# Side-chain replacements in an antibody against a YlxR family protein

The target was a YlxR family protein from a Deltaproteobacteria bacterium.

Target sequence: MSKSLQLRTCLGCGQRAPQPELVRLAAMPDGAIAADWRHRQPGRGGYLHQERSCWERFAARKGPVRSLQRSMSRAERQLLVARLRADSEL

Starting antibody Fv, with the heavy chain (HC) and light chain (LC) each numbered sequentially: VH: EVQLQQSGPELVKPGASVKMSCKASGYTFTDYNMHWNKQSHGKSLEWIGYIRPVTGETGYNHKFKGKATLTVDKSSSTAYMDVRTLTSEDSAVYYCGRREDFSFEYWGQGTTLTVSS VL: DVLMTQTPLSLPVSLGDQASISCRSSQTGDPEIIRDYFEWYLQKPGQSPKLLIYKVSNRASGVPDRFSGSGSGTDFTLKISRVEAEDLGVYYCFQSFGNPLTFGGGTKLEIK

Co-folded model of the target and the binder:
């Protein structure tokens, strides 16, 4: 019996996509926003396509990220994207 | 060159409060979270909590909730920690530290607090 | 709370020896999650701690390659291939996956 796919809005491009196609972002215990690959962090998540164009769009912004209920500076977004790029190259 | 300059040593009596500071320079203060760590004499480090200067949002180690209060002054690029209802157990060196990419790459020089009757 | 247990508490060495310091996390569950949130610090006498290793095995800027970190599951190791006098001090492991963030109890590397 198949389940309905859960759709999430990409924070980069604004398009909806099935959750398995997206990387989840969550607030970490140290206050950073980071990829939560195992869906271990509680609370609401943000989502991004695993595509550089979506990451670059996200990193160019600042201010509120409603799905995370937090503001993120441009520097925080840029650091997050840099980590995603490093992880994907491995 | 990133620098975290902490306020000088404090000698206080039990029951008082103290407010220590950590002045940041060499970077945009609101871009990174500031953390505080405690090191009692001859013991390991304990994490106290963080503050996000951009919003004032804080997160605390449950052991320090109600004991320590973290604030910032964006205009002076300074983080503060207020420790209340002091006892001898609060005697320690307190460090501020900037976290970046899941590490404490920059630390203040420490503020020594001595609580003596 | 996640307990970080370091062994040994004191590690006497001769200069030029290899040194090995262990850290065990009480965190259970997926070991790959801990990897991104595990660090080593060195505190030399009279100084603030300094970052040595982040994400288990990545050396911080300026850290000599005689330092190496490794780990799997909940067990982590810091190795120094040839101890030099500048390496003496107290080593702390640290995790930032769980609140509260926690340090290990420390391992003092000292001359025999």
């Amino acid at each position: 019996m198949s389940k309905s796919l859960q759709l999430r809005t990409c924070l980069g491009c604004g398009q909806r996509a099935p959750q398995p196609e997206l990387v989840r972002l969550a607030a970490m215990p140290d206050g950073a926003i980071a990829a939560d690959w195992r869906h271990r962090q509680p609370g609401r998540g943000g989502y991004l396509h695993q595509e550089r164009s979506c990451w670059e769009r996200f990193a160019a912004r600042k201010g509120p990220v409603r799905s995370l209920q937090r503001s993120m500076s441009r520097a925080e977004r840029q650091l997050l994207v840099a980590r995603l790029r490093a992880d994907s190259e491995l | 060159e990133v620098q975290l300059q902490q306020s000088g040593p404090e000698l206080v009596k039990p029951g008082a409060s103290v407010k220590m500071s950590c002045k940041a320079s060499g970077y945009t203060f609101t871009d990174y979270n500031m953390h505080w760590n405690k090191q009692s004499h001859g013991k390991s480090l304990e994490w106290i909590g963080y503050i996000r200067p951009v919003t004032g949002e804080t997160g605390y180690n449950h052991k320090f909730k109600g004991k320590a209060t973290l604030t910032v002054d964006k205009s002076s690029s300074t983080a503060y920690m207020d420790v209340r209802t002091l006892t001898s157990e609060d005697s320690a060196v307190y460090y501020c530290g900037r976290r970046e990419d899941f590490s404490f790459e920059y630390w203040g020089q420490g503020t020594t607090l001595t609580v003596s009757s | 709370d996640v307990l970080m247990t370091q062994t040994p508490l004191s590690l006497p060495v001769s200069l030029g020896d290899q040194a090995s310091i262990s850290c065990r996390s009480s965190q259970t569950g997926d070991p790959e999650i801990i990897r991104d949130y595990f660090e080593w610090y060195l505190q030399k006498p009279g100084q603030s701690p300094k970052l040595l290793i982040y994400k288990v095995s990545n050396r911080a800027s300026g850290v000599p390659d005689r330092f190496s970190g490794s780990g799997s599951g909940t067990d982590f190791t810091l190795k120094i291939s040839r101890v030099e006098a500048e390496d003496l001090g107290v080593y702390y492991c640290f995790q930032s996956f769980g609140n509260p963030l926690t340090f290990g109890g420390g391992t003092k590397l000292e001359i025999k």

Every structure and effect described here came from computational prediction, and none was measured.

## 1. HC 57, HC 100 and LC 97

We began with three replacements: HC glutamate 57 to lysine, HC glutamate 100 to aspartate and LC phenylalanine 97 to tryptophan. The predicted effect was strongly negative, so the starting design remained our template, the best design so far.

HC Glu57 had formed a salt bridge with target Arg70, while the other two residues had little or no contact. A lysine facing an arginine could turn attraction into repulsion, but with three changes and no reliable pose, that is only a suspicion.

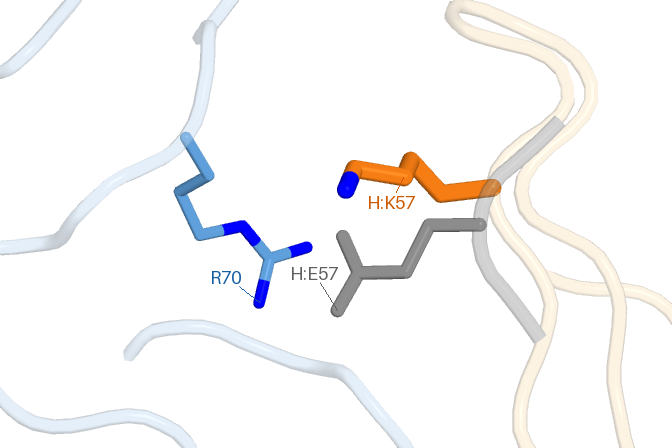
HC glutamate 57 to lysine beside target Arg70, with the old side chain in gray, the new one in orange and target residues in blue. The close-ups each come from a single predicted structure, whose polar contacts are dashed; the text goes by what most predictions agree on, which may be fewer bonds.

## 2. HC 31

Next came HC aspartate 31 to tryptophan, on its own. This candidate underperformed in silico and was set aside.

The aspartate, in the first HC loop, had only grazed target Ala75, and the variant could not be placed with confidence. Perhaps a large indole ring fitted poorly beside that helix, or the negative charge was missed.

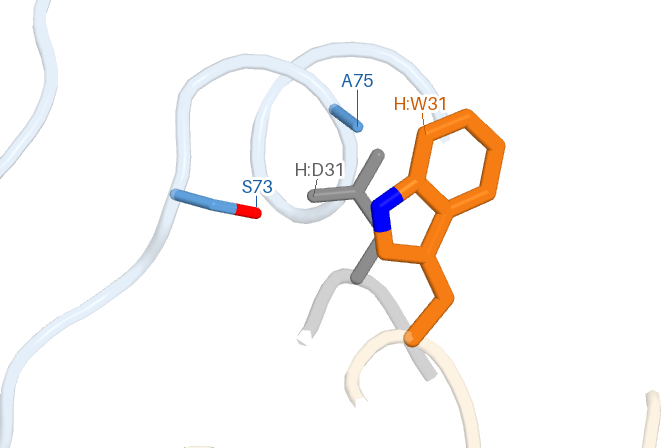
HC aspartate 31 to tryptophan, with target Ser73 and Ala75.

## 3. LC 55

What about LC lysine 55 to tryptophan? It was predicted to diminish binding sharply, and the template stayed.

This lysine, in the second LC loop, had no lasting contact with the target, yet the variant had no dependable pose. The contacts did not explain the result.

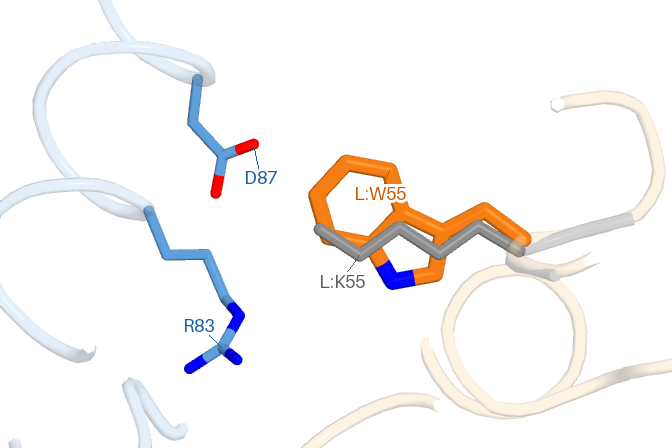
LC lysine 55 to tryptophan, laid onto the template's pose, with target Arg83 and Asp87.

## 4. HC 99, HC 102 and LC 29

Here we had HC arginine 99 to leucine, HC phenylalanine 102 to isoleucine and LC glycine 29 to arginine. The modelled interface deteriorated severely, and none was kept.

Look at what the third HC loop had been doing. HC Arg99 made a salt bridge with target Asp30, and HC Phe102 rested on target Met28; LC Gly29 had no steady partner. Leucine cannot balance a carboxylate's charge, which may have mattered, though no clear pose emerged to tell us.

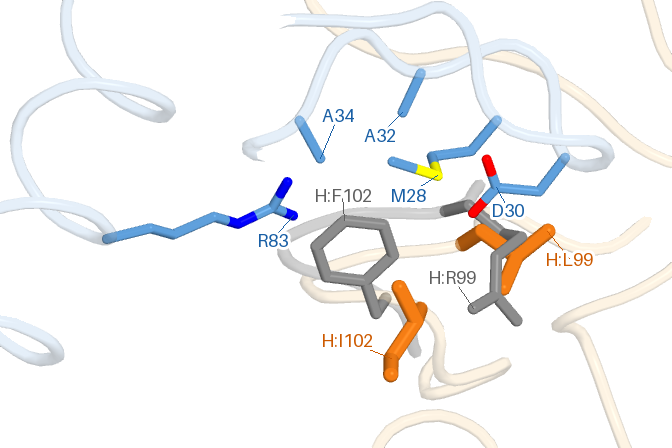
HC phenylalanine 102 to isoleucine and HC arginine 99 to leucine, with target Met28, Asp30, Ala32, Ala34 and Arg83.

## 5. HC 33, HC 102 and LC 37

This candidate combined HC asparagine 33 to valine, HC phenylalanine 102 to glycine and LC tyrosine 37 to asparagine. The set was expected to hurt, and we kept the template.

HC Val33 could not make the asparagine's hydrogen bond to the backbone of target Gly31, and HC Gly102 had no ring to lay on target Met28. LC position 37 went from brushing target Met28 to brushing target Asp30. The pose shifted, and HC Arg52 picked up a bond to the target Gly31 backbone, apparently too little compensation.

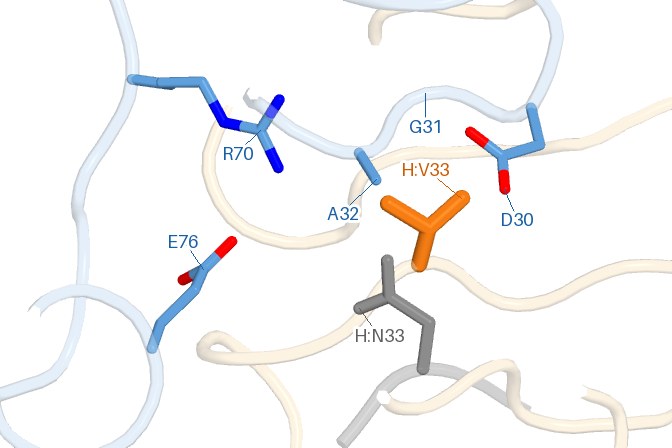
HC asparagine 33 to valine, with target Asp30, Gly31, Ala32, Arg70 and Glu76.

## 6. HC 99

Then came HC arginine 99 to tyrosine, alone. It underperformed badly in silico and was dropped.

Tyrosine can donate a hydrogen bond, but it cannot reproduce the arginine's salt bridge with target Asp30. The pose became uncertain, and a reasonable inference is that this site needed a positive charge on a flexible chain.

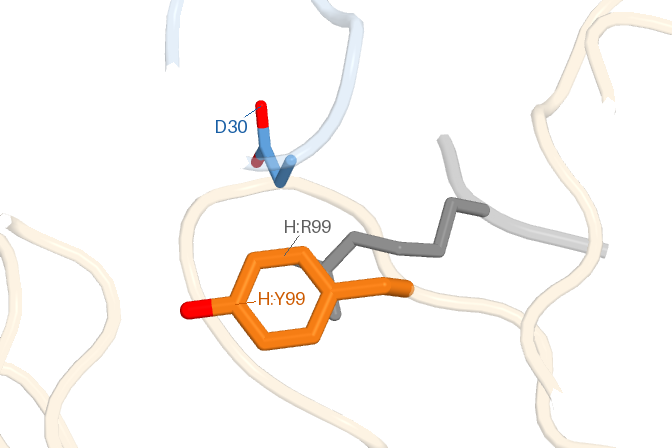
HC arginine 99 to tyrosine, with target Asp30.

## 7. HC 55, HC 99 and LC 101

Now take HC threonine 55 to aspartate, HC arginine 99 to lysine and LC leucine 101 to isoleucine. The modelled interface improved greatly, and this candidate became the template.

HC Lys99 preserved the salt bridge to target Asp30, and LC Ile101 still lay against target Pro29 and Asp30. The visible change was in the second HC loop: where threonine had merely skimmed target Ser71, HC Asp55 nestled against it and hydrogen-bonded to its backbone.

Around it, HC Val54 settled on target Ser71, HC Asp31 bonded to target Ser73, and HC Arg52 reached the target Gly31 backbone. The aspartate was a plausible contributor, but the three replacements arrived together.

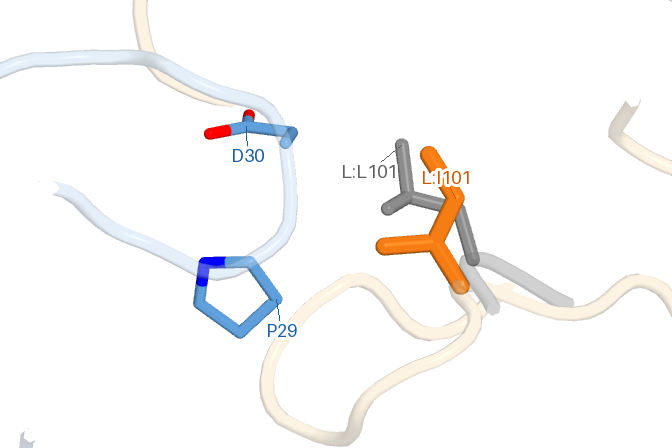
LC leucine 101 to isoleucine, with target Pro29 and Asp30.

## 8. LC 37

The next replacement was LC tyrosine 37 to arginine. It was predicted to boost binding and was carried forward.

In this template the tyrosine leaned on target Met28. Arginine, with its long hydrocarbon stem, kept that contact and added a salt bridge to target Asp30, the likely source of the gain.

The surrounding first LC loop adjusted too. LC Glu32 and Ile33 gained packing on target Arg38 and Met28, respectively, while LC Asp30 lost a salt bridge to target Arg38 and approached the like-charged target Asp36.

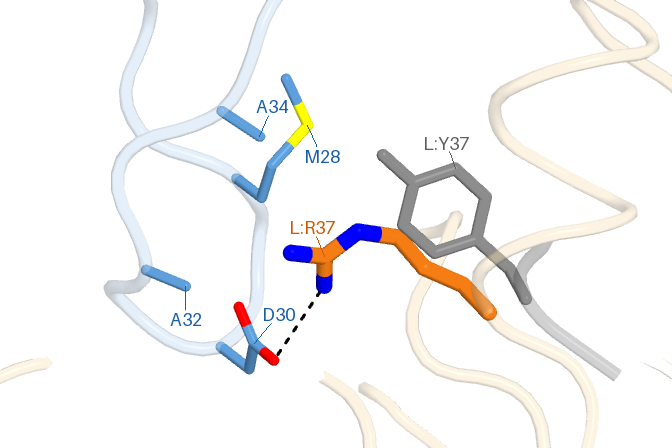
LC tyrosine 37 to arginine, with target Met28, Asp30, Ala32 and Ala34.

## 9. HC 33, LC 99 and LC 101

We moved to HC asparagine 33 to serine, LC asparagine 99 to leucine and LC isoleucine 101 to phenylalanine. Together they had a large negative predicted effect and were discarded.

All three had touched one target loop: HC Asn33 at the Gly31 backbone, LC Asn99 at Pro29, and LC Ile101 at Pro29 and Asp30. Serine may have been too short or phenylalanine too bulky, but no trustworthy pose was available to check.

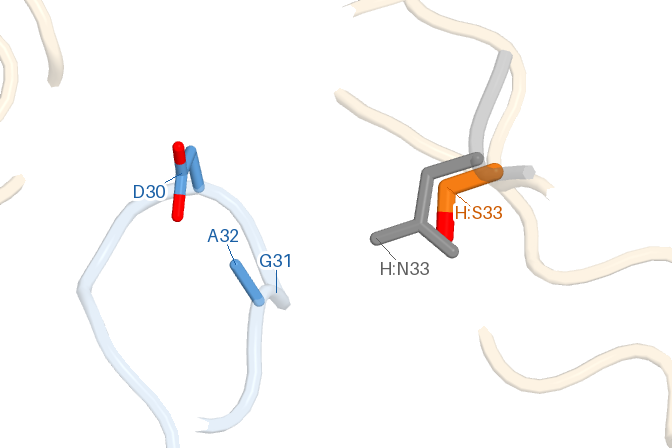
HC asparagine 33 to serine, laid onto the template's pose, with target Asp30, Gly31 and Ala32.

## 10. HC 52, HC 101 and LC 55

Consider HC arginine 52 to alanine, HC aspartate 101 to glutamate and LC lysine 55 to arginine. This candidate outperformed the template in silico and took its place.

HC Arg52 had been busy, with a salt bridge to target Glu76 and bonds to the backbone of target Gly31 and Ser71. But it also sat near the positive target Arg70. Alanine gave up the bonds and removed that repulsion, and HC Asp55 took over from HC Glu57 as the salt-bridge partner of target Arg70.

The longer HC Glu101 kept its salt bridge to target Arg83 and added packing there. Against that, LC Arg55 brought a like charge near target Arg83, HC Asn33 lost its bond to target Gly31, and LC Asn99 left target Pro29. Charge relief and closer packing may have outweighed those costs, though no replacement was isolated.

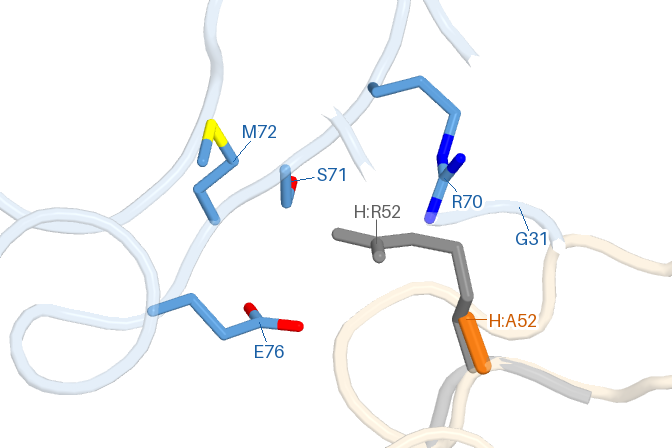
HC arginine 52 to alanine, with target Gly31, Arg70, Ser71, Met72 and Glu76.

## 11. LC 97

With LC phenylalanine 97 to tyrosine, the predicted effect was essentially neutral, and the template was unchanged.

Either ring, in the third LC loop, made only glancing contact with target Pro29. The added hydroxyl apparently found nothing useful to do.

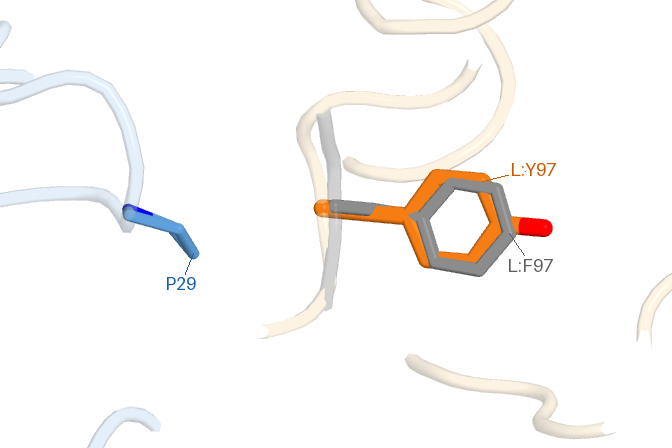
LC phenylalanine 97 to tyrosine, with target Pro29.

## 12. HC 102, LC 36 and LC 55

This candidate carried HC phenylalanine 102 to alanine, LC aspartate 36 to histidine and LC arginine 55 to threonine. The modelled interface deteriorated, so we did not adopt it.

All three surrounded target Arg83. LC Thr55 removed a like charge, but HC Ala102 lost the ring's packing, and LC His36 offered only packing where there had been a salt bridge.

Farther off, HC His35 lost its bond to the target Asp30 backbone, and LC Asp30 and Glu32 lost salt bridges to target Arg40 and Arg38. New packing on target Leu79 and Pro29 seemingly could not repay all that.

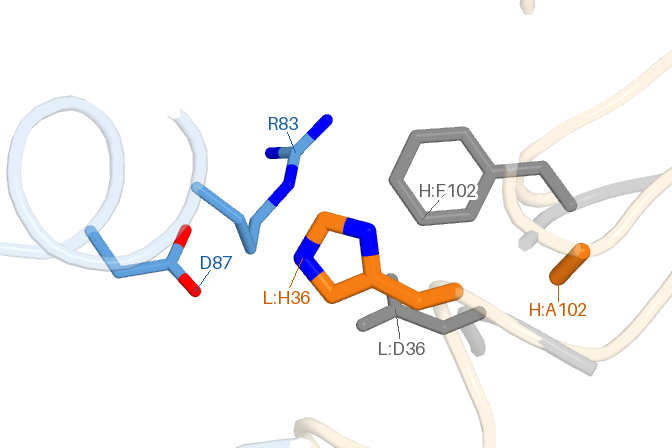
LC aspartate 36 to histidine and HC phenylalanine 102 to alanine, with target Arg83 and Asp87.

## 13. HC 55

How about HC aspartate 55 to asparagine? This single replacement was expected to hurt a great deal, and the aspartate stayed.

Asparagine is nearly the same shape but uncharged. The salt bridge to target Arg70 and the backbone bond to target Ser71 both vanished, leaving only faint contact. HC Val54 also left target Ser71, although LC Asn99 regained target Pro29. We can infer that the carboxylate held this part of the interface together.

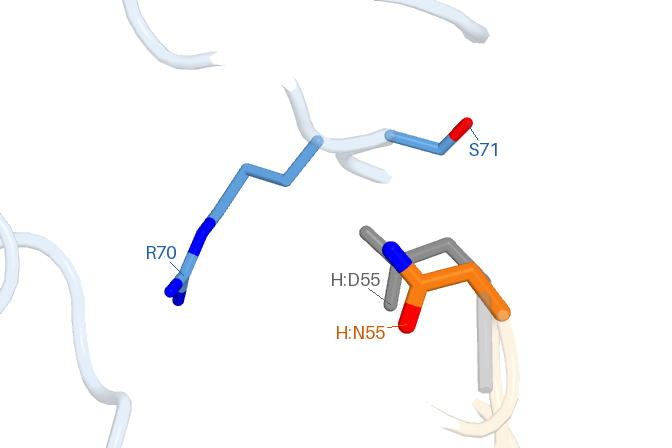
HC aspartate 55 to asparagine, with target Arg70 and Ser71.

## 14. HC 31, HC 99 and LC 97

Here the replacements were HC aspartate 31 to histidine, HC lysine 99 to histidine and LC phenylalanine 97 to valine. They were predicted to diminish binding substantially and went no further.

HC Asp31 had bonded to target Ser73 and rested on target Ala75, while LC Phe97 was peripheral. Histidine is mostly neutral, so it was probably a poor substitute for HC Lys99 opposite target Asp30. That fitted the earlier results at this position, but the pose was unresolved and the blame could not be divided.

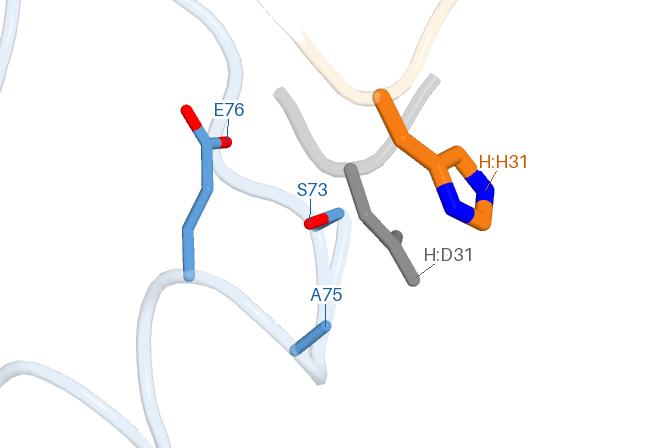
HC aspartate 31 to histidine, with target Ser73, Ala75 and Glu76.

## 15. HC 33, HC 102 and LC 38

We then saw HC asparagine 33 to valine and HC phenylalanine 102 to glycine, this time with LC phenylalanine 38 to leucine. The candidate underperformed by a wide margin in silico, leaving the template in place.

By now HC Asn33 bonded to the target Asp30 backbone and HC Phe102 lay on target Arg83; LC Phe38 had no regular contact. No convincing pose formed, possibly because the new side chains could supply neither interaction.

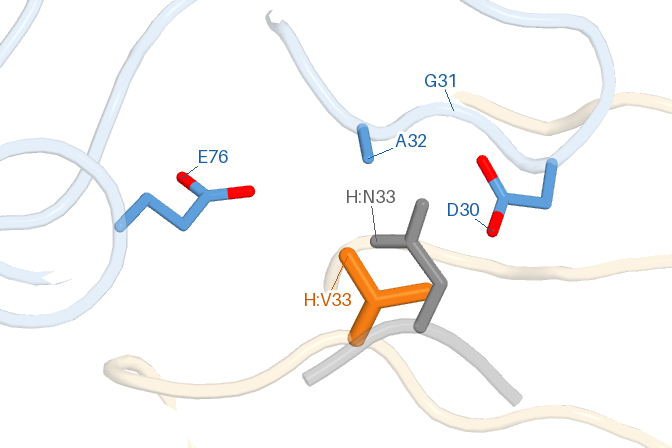
HC asparagine 33 to valine, with target Asp30, Gly31, Ala32 and Glu76.

## 16. HC 50, HC 55 and LC 30

Take HC tyrosine 50 to arginine, HC aspartate 55 to leucine and LC aspartate 30 to proline. The predicted effect was heavily negative, and the template stood.

HC Tyr50 had covered target Asp30 and Gly31, and the two aspartates had paired with target Arg70 and Arg40, respectively. Removing two acids and adding a base probably suited this arginine-rich surface poorly, though the complex could not be modelled reliably.

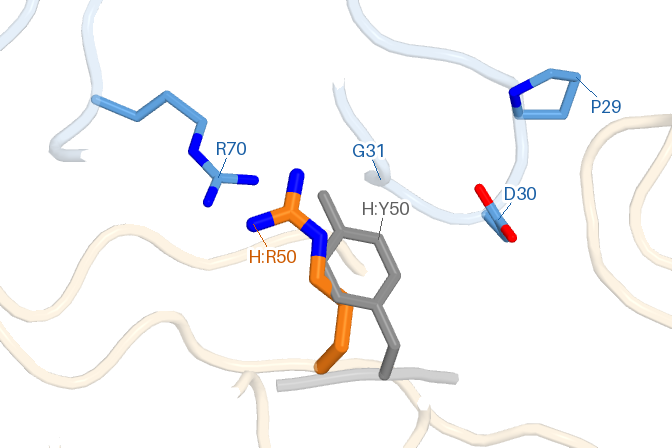
HC tyrosine 50 to arginine, with target Pro29, Asp30, Gly31 and Arg70.

## The best design and what this target wants

The best design was candidate 10, which far outperformed the start in silico and had a confidently predicted interface. It carried HC Ala52, Asp55, Lys99 and Glu101, with LC Arg37, Arg55 and Ile101.

Its sequence: VH: EVQLQQSGPELVKPGASVKMSCKASGYTFTDYNMHWNKQSHGKSLEWIGYIAPVDGETGYNHKFKGKATLTVDKSSSTAYMDVRTLTSEDSAVYYCGRKEEFSFEYWGQGTTLTVSS VL: DVLMTQTPLSLPVSLGDQASISCRSSQTGDPEIIRDRFEWYLQKPGQSPKLLIYRVSNRASGVPDRFSGSGSGTDFTLKISRVEAEDLGVYYCFQSFGNPITFGGGTKLEIK

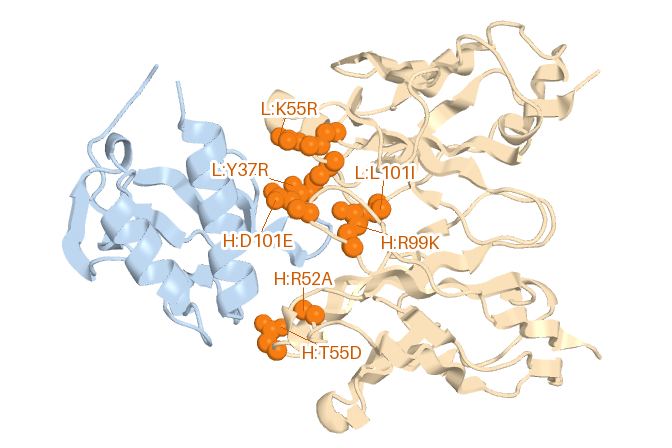
The whole final complex, with the target in pale blue, the binder in pale orange and side chains that differ from the start as orange spheres.

So what did the predictions favor? At target Asp30, they favored flexible positive side chains, HC Lys99 and LC Arg37. HC Asn33 and His35 supplied hydrogen bonds to that residue's backbone, while HC Tyr50 and LC Ile101 packed against its loop.

At the target's arginines, they favored acids. The clearest case was HC Asp55, which engaged target Arg70 and Ser71 and had a small HC Ala52 nearby. HC Glu101 and LC Asp36 met target Arg83, backed by the ring of HC Phe102, and LC Glu32 and Asp30 met target Arg38 and Arg40.

The predictions argued against neutral side chains at HC 55 or 99 and against tryptophan at HC 31 or LC 55. More tentatively, since these changes always came in groups, they also discouraged giving up the amide at HC 33 or the ring at HC 102.